Target, a ParB-like partition protein from the Terrabacteria group: MGQVIDDETFGENRQRYNARKLVADFFGVTEYEIRKAIKLAGLIPPLADILENNPRKLPIACAELIADYNAATQQAFVEMCSIEDYTLNKATMQSIVHTCPPPSANHQDIFAAWRQARARETQRRAAPPKKISFDRRKFAPYLERLGSDKEIEELFLEFLRQRVN

Starting minibinder: SLKQAYWRKLRELAKVFISLEDIVAMAEKIKDDEDDDDDDDDDDDEEERAKRIAKLLDRFEKYAKKAKKLLKELRELKKEMNR

In silico complex, binder last:
Amino acid sequence: MGQVIDDETFGENRQRYNARKLVADFFGVTEYEIRKAIKLAGLIPPLADILENNPRKLPIACAELIADYNAATQQAFVEMCSIEDYTLNKATMQSIVHTCPPPSANHQDIFAAWRQARARETQRRAAPPKKISFDRRKFAPYLERLGSDKEIEELFLEFLRQRVN
Amino acid sequence: SLKQAYWRKLRELAKVFISLEDIVAMAEKIKDDEDDDDDDDDDDDEEERAKRIAKLLDRFEKYAKKAKKLLKELRELKKEMNR
């Protein structure tokens, strides 16, 4: 944490940025495509093996986010991707990155952030839909007598109030 | 499998791109060193810079040929994966 970036380090980063632009232009690809490829080269071998041998377990978008971590921190994701019947998703990865920013974090913090993200997702999926939907065809005989769907809703709410209360 | 071949070649291409970026960055550094050394030039110094740049261009061409081959192979694999 006590490292100070000097002007020579900044100048080298600008030269690297310009070089990437020139390379991208030469091959007719975007700088983003080059950055994506380079990030994948930064994966530790166990994660690269997962991506190559069982790509369902580690989506590319997740691998790109994991590649921003140092090698020691990446090891936590090897364990996470080894879990049976589980596939890491981008939303979960973004939550982990937010709580435990790269380049390093301890494994316990990574797993804690992961568990929180999964709990939120499970809770969201179990939530009831905000709307109740009905088949309009079943109401067709009555729609001519009622002026709008809003009138049907109000009548149904009145009925429920009488029977539930 | 096709996905395995695709990711393997993409990783190989990434290493080639890193090398190409390093070569371009080295060429830019040679230009920056010229700007910092604004003394009377010796003919031997200018010849040495030209040799350094020519060597970098030769390396760039070799890696560029490899990158073009890999890009072609990746596009073909992508087509087969989308069948």

All structures were computer models, and the binding outcomes were predicted from them rather than measured.

In round 1, after Phe17→Tyr, the binder showed about the same predicted affinity as the start. Neither version could be placed reliably on the target, so the added hydroxyl in helix 1 had no contacts to interpret. The start remained the running best.

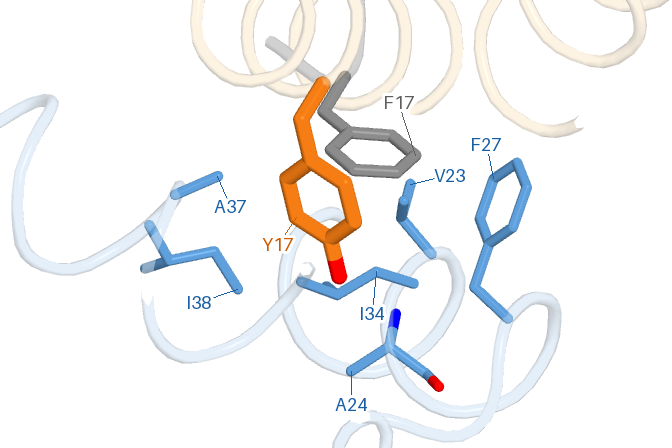
Phe17→Tyr, with the old side chain gray, the new one orange, and target Val23, Phe27, Ile34 and Ile38 blue. Dashes in these pictures mark polar contacts in a single prediction; the text counts only contacts that most of the models share.

In round 2, swapping in Lys3→Met + Leu10→Arg + Ala14→Gly + Glu21→Leu made a stronger predicted binder, which became the running best. Helix 1 now had a defined place on the target. Leu21 lay against target Ala19, Arg20 and Val23, a largely nonpolar patch that probably suited leucine better than glutamate. Gly14 grazed target Ala37, Ile38 and Ala41, Met3 found no lasting partner, and Arg10 sat near the like charge of target Lys36. No single substitution could be credited.

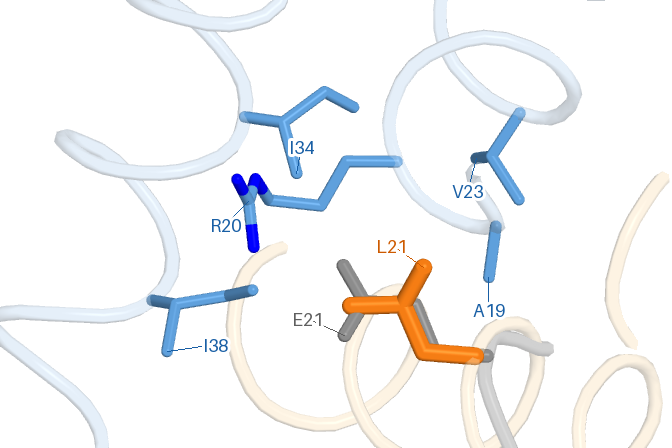
Glu21→Leu near target Ala19, Arg20 and Val23, with the old binder laid onto the new pose.

For the round 3 binder carrying Leu20→Ile + Leu71→Gln, modelled association was disfavored relative to the running best, and both were dropped. Ile20 touched target Val23 and Phe27, as leucine had. In helix 2, Gln71 stayed against target Phe27 and added a hydrogen bond to its backbone. The contacts did not explain the loss, though a polar amide may have covered that ring less well than leucine.

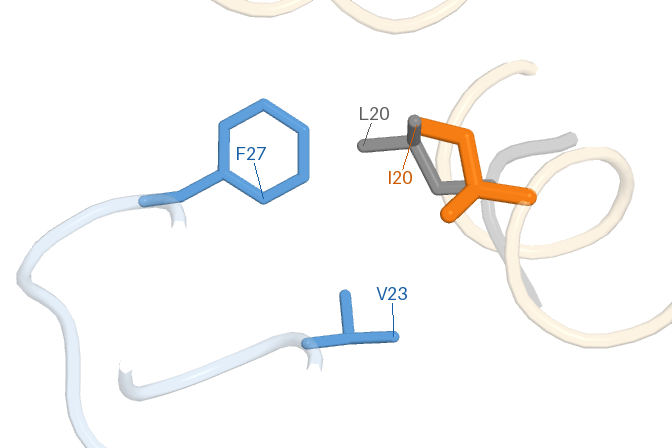
Leu20→Ile beside target Val23 and Phe27.

The predicted consequence of Gln4→Met + Leu56→Tyr in round 4 was preserved binding, and neither was adopted. Position 4 traded a hydrogen bond to the backbone of target Glu52 for contact with target Asn53, while staying against target Pro55. Position 56 in helix 2 never settled against the target. Binder Asp32 gained a hydrogen bond to target Gln15, without evident net benefit.

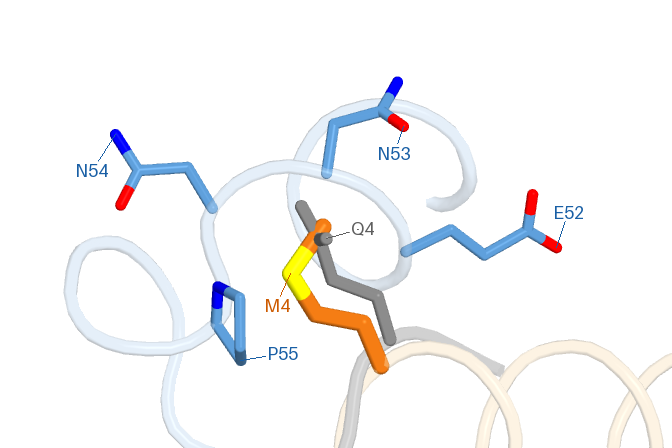
Gln4→Met beside target Glu52, Asn53 and Pro55.

In round 5, the Leu21→Asn substitution compromised predicted affinity, so leucine stayed. Where leucine had rested on target Ala19, Arg20 and Val23, asparagine only brushed Arg20, Val23 and Ile38. This isolated change suggested that the patch needed a hydrophobic side chain.

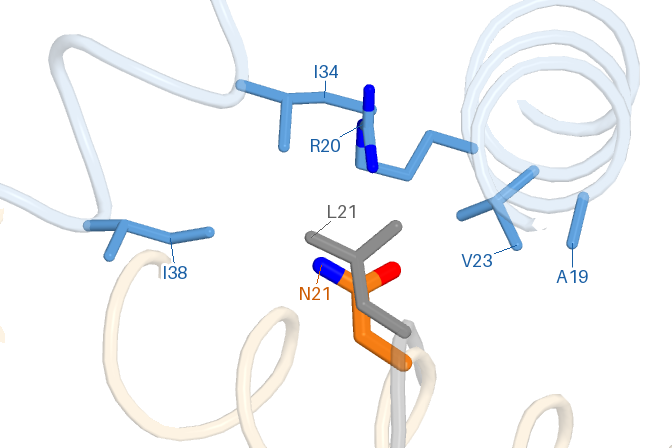
Leu21→Asn among target Ala19, Arg20, Val23 and Ile38.

After Arg8→Lys + Leu20→Trp + Ile23→Phe + Glu28→His in round 6, the binder showed a large loss in predicted affinity, and the set was discarded. Arg8 had lain against target Glu52 and Leu20 against target Val23 and Phe27, while binder positions 23 and 28 had lacked stable partners. The variant no longer docked in any reliable way. Tryptophan may have been too bulky at position 20, but its effect was not isolated.

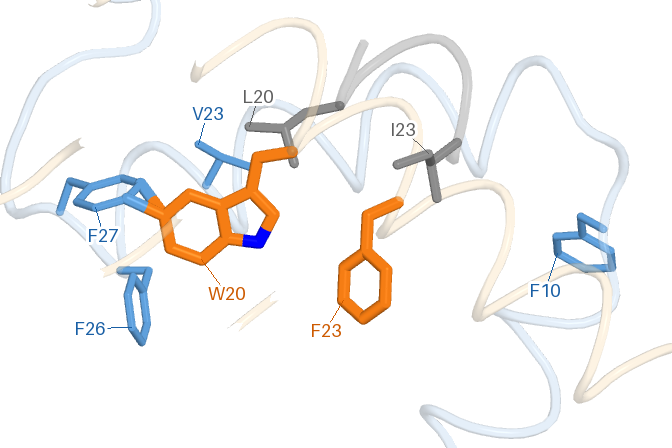
Leu20→Trp + Ile23→Phe with target Phe10, Val23, Phe26 and Phe27.

Swapping in Ala67→Leu in round 7 left an about equally good predicted binder, and alanine was retained. Both side chains reached target Phe27 from helix 2. Among the shifts elsewhere, binder Arg8 gained a salt bridge to target Glu52, binder Phe17 moved from target Phe27 to Val29, and binder Ala64 lost target Phe26. The extra bulk seemed merely to redistribute contacts.

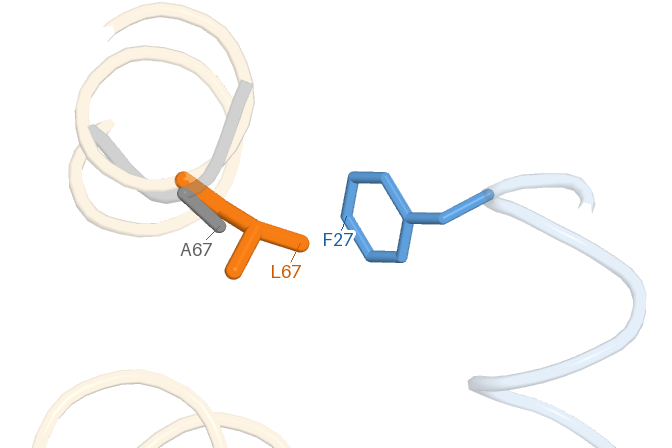
Ala67→Leu beside target Phe27.

For the round 8 binder carrying Trp7→Ile + Lys15→Arg, modelled association was favored over the running best, and both were carried forward. Tryptophan had contacted only target Ile60, whereas the smaller isoleucine nestled among target Leu51, Glu52, Pro55 and Ile60. Binder Met3 also reached target Pro55, and binder Arg10 no longer sat close to target Lys36. Position 15 skimmed target Ala41 before and after, so a better fit at position 7 was the likelier cause, although it was not tested alone.

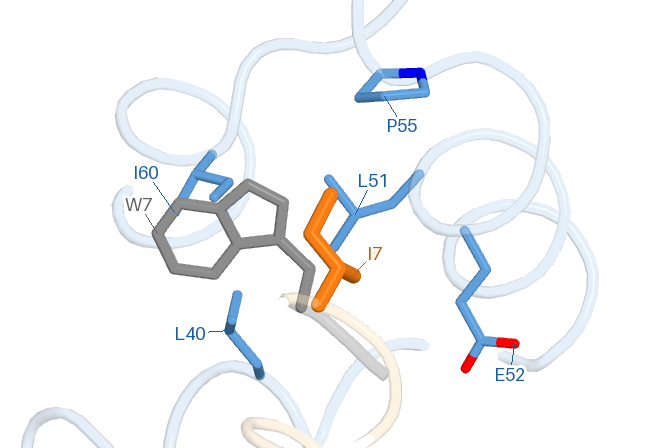
Trp7→Ile among target Leu51, Glu52, Pro55 and Ile60.

In round 9, the computed consequence of Arg10→Phe + Arg11→Phe + Val24→Met + Phe60→Arg was weakened binding, and none was kept. Arg10 had formed a salt bridge with target Glu64, and Arg11 had formed one with target Glu52 while hydrogen bonding to the backbone of target Leu40. Phenylalanines could only pack, Phe10 on target Lys36, Ala37 and Leu40, and Phe11 on target Leu40, Leu43, Ala48 and Leu51. Met24 added target Leu22 to its contact with Ala19, but position 60 let go of target Phe26 and binder Leu21 lost target Val23. Either the missing polar bonds or the lost packing could have been responsible.

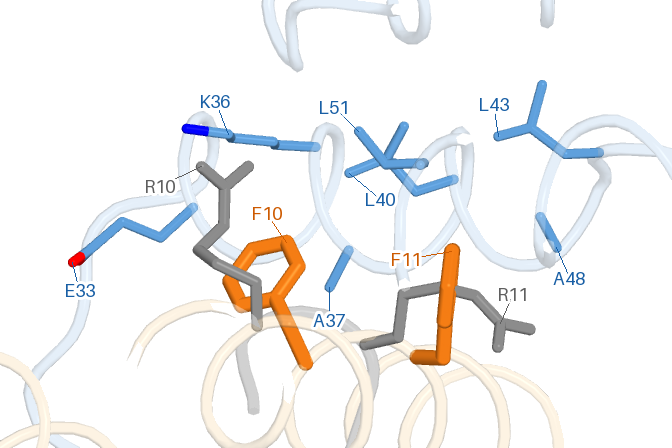
Arg10→Phe + Arg11→Phe with target Lys36, Ala37, Leu40, Leu43, Ala48 and Leu51.

The Leu21→Gln substitution in round 10 lowered predicted affinity and was rejected. Glutamine held on to target Arg20 but gave up Ala19 and Val23, and binder Leu13 lost target Ala37. As with asparagine, an amide appeared a poor match for this nonpolar surface.

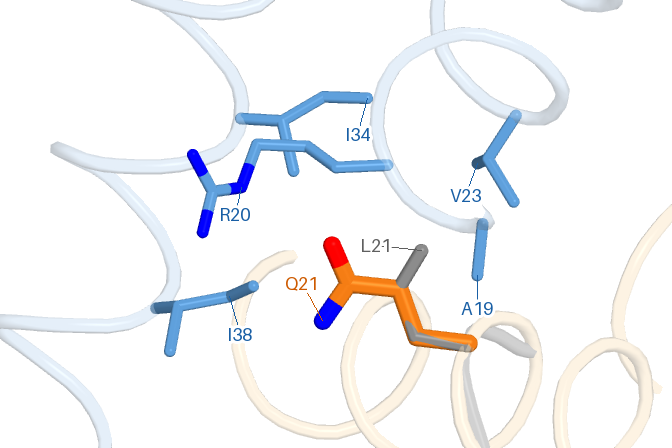
Leu21→Gln near target Ala19, Arg20 and Val23, with the old binder laid onto the new pose.

After Leu21→Ile in round 11, the binder showed a gain in predicted affinity and became the running best. Isoleucine kept target Arg20 and Val23 but lost Ala19, so the contacts alone did not account for the gain. It preserved the hydrophobic character that the amides lacked, and its branching nearer the backbone may have fitted the patch better.

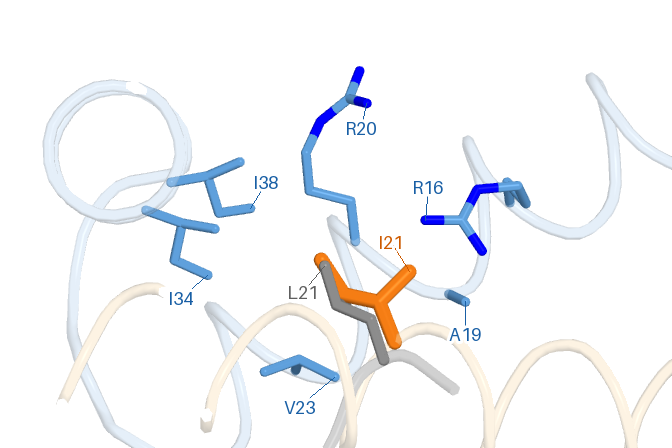
Leu21→Ile among target Arg16, Ala19, Arg20 and Val23.

Swapping in Ala25→Thr in round 12 left predicted binding about as strong, so alanine stayed. Alanine had rested on target Arg16, while threonine made only glancing contact with target Gln15, Arg16 and Ala19. Binder Ile21 picked up target Arg16, perhaps compensating.

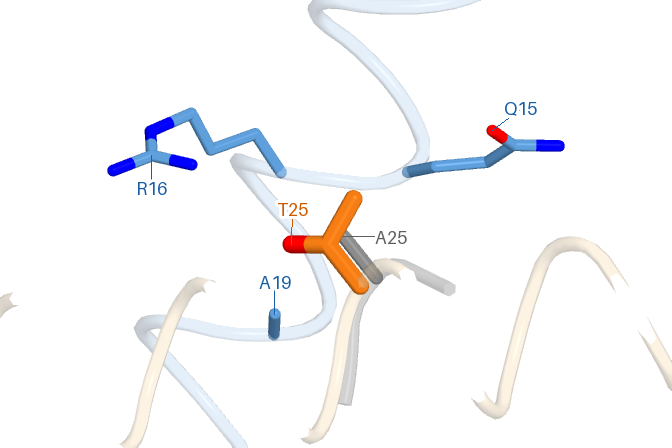
Ala25→Thr beside target Gln15, Arg16 and Ala19.

For the round 13 binder carrying Lys68→Arg, modelled association was on par with the running best, which was unchanged. Both residues lay across target Phe26 and Phe27 from helix 2. Each offered a long aliphatic stem and a positive tip, which the rings apparently accepted equally.

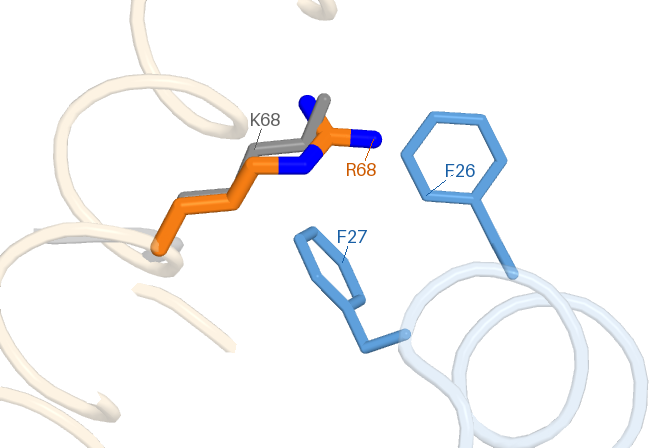
Lys68→Arg beside target Phe26 and Phe27.

The predicted consequence of Ile7→Val + Phe17→Ala in round 14 was greatly weakened binding, and the pair was dropped. Valine kept target Leu51, Glu52 and Ile60 but fell short of Pro55. Phe17 had filled a hydrophobic pocket formed by target Val23, Phe27, Ile34, Ala37 and Ile38, of which alanine reached only Ile38. Binder Lys68 also lost target Phe26, while binder Gln4 gained target Pro55. Emptying the pocket was probably the main cost, though the two substitutions were not separated.

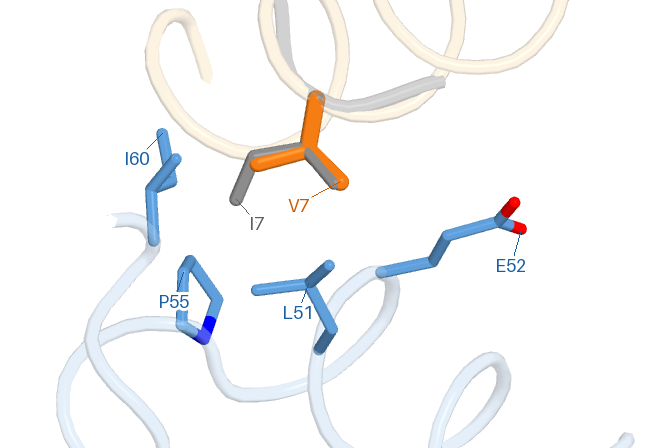
Ile7→Val among target Leu51, Glu52, Pro55 and Ile60.

In round 15, the Asp32→Glu substitution left predicted affinity about level and was not adopted. Either carboxylate could hydrogen bond to target Gln15 from the end of helix 1, so the extra length seemed to matter little. Binder Arg11 lost contact with target Ala48 at no apparent cost.

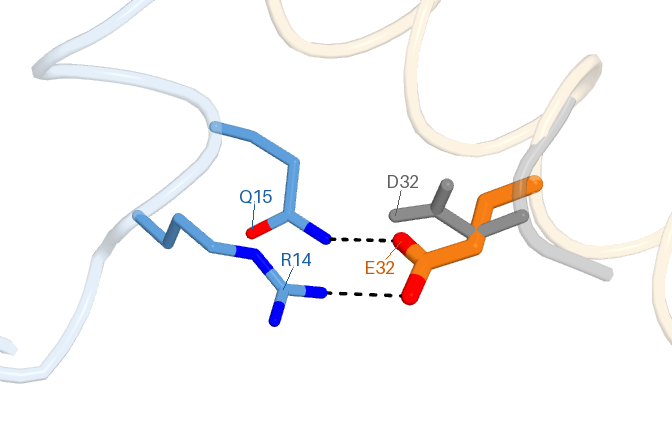
Asp32→Glu beside target Arg14 and Gln15.

After Arg10→Tyr in round 16, the binder showed a gain in predicted affinity over the running best, and tyrosine was kept. Arginine had touched target Leu40 and formed a salt bridge with target Glu64. Tyrosine gave up that bridge and lay against target Lys36, Ala37 and Leu40, where an uncharged ring plausibly suited the lysine stem and its nonpolar neighbors. Binder Arg8 gained a hydrogen bond to target Asn53, and binder Arg11 gained packing and a backbone hydrogen bond with target Ala41. Phe10 had reached the same residues as tyrosine in round 9, suggesting that the loss there came from the accompanying substitutions, or that the hydroxyl mattered.

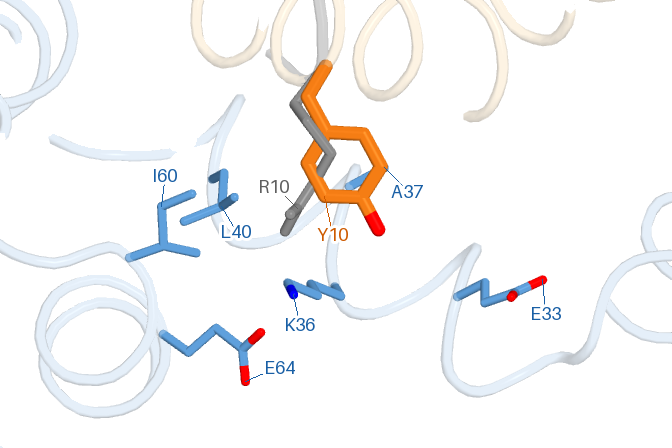
Arg10→Tyr among target Lys36, Ala37, Leu40 and Glu64.

The round 16 design was the best overall, with a confidently modelled interface and far better predicted binding than the start. It carried Lys3→Met + Trp7→Ile + Leu10→Tyr + Ala14→Gly + Lys15→Arg + Glu21→Ile.

Final sequence: SLMQAYIRKYRELGRVFISLIDIVAMAEKIKDDEDDDDDDDDDDDEEERAKRIAKLLDRFEKYAKKAKKLLKELRELKKEMNR

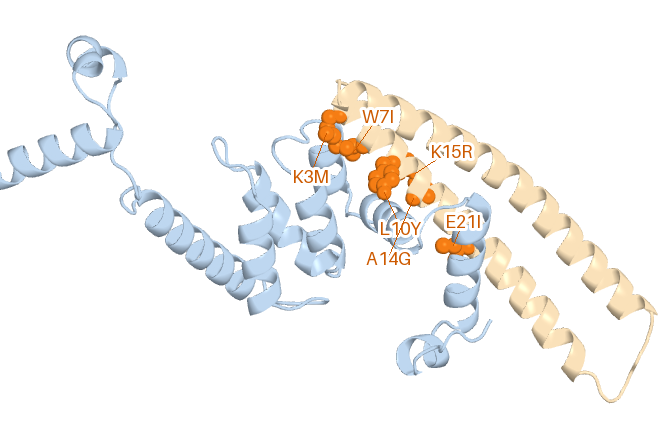
The whole final complex, with the target pale blue, the binder pale orange and side chains that differ from the start as orange spheres.

The predictions favored a hydrophobic stripe along binder helix 1. It comprised isoleucine at 7 against target Leu51, Pro55 and Ile60, tyrosine at 10 over target Lys36, Ala37 and Leu40, and phenylalanine at 17 in the pocket between target Phe27 and Ile38. It continued with leucine at 20 on target Val23 and Phe27, and isoleucine ahead of leucine at 21 on target Arg20 and Val23. Polar support came from binder Arg11 with target Glu52 and the nearby backbone, binder Asp22 with target Arg16, and either acidic residue at 32 with target Gln15. From helix 2, binder Phe60, Leu71 and a lysine or arginine at 68 covered target Phe26 and Phe27.

The clearest thing to avoid was a polar amide at binder position 21. On the less certain evidence of combined substitutions, the predictions also disfavored shrinking positions 7 and 17, putting tryptophan at 20, removing Arg11, and making 60 or 71 polar.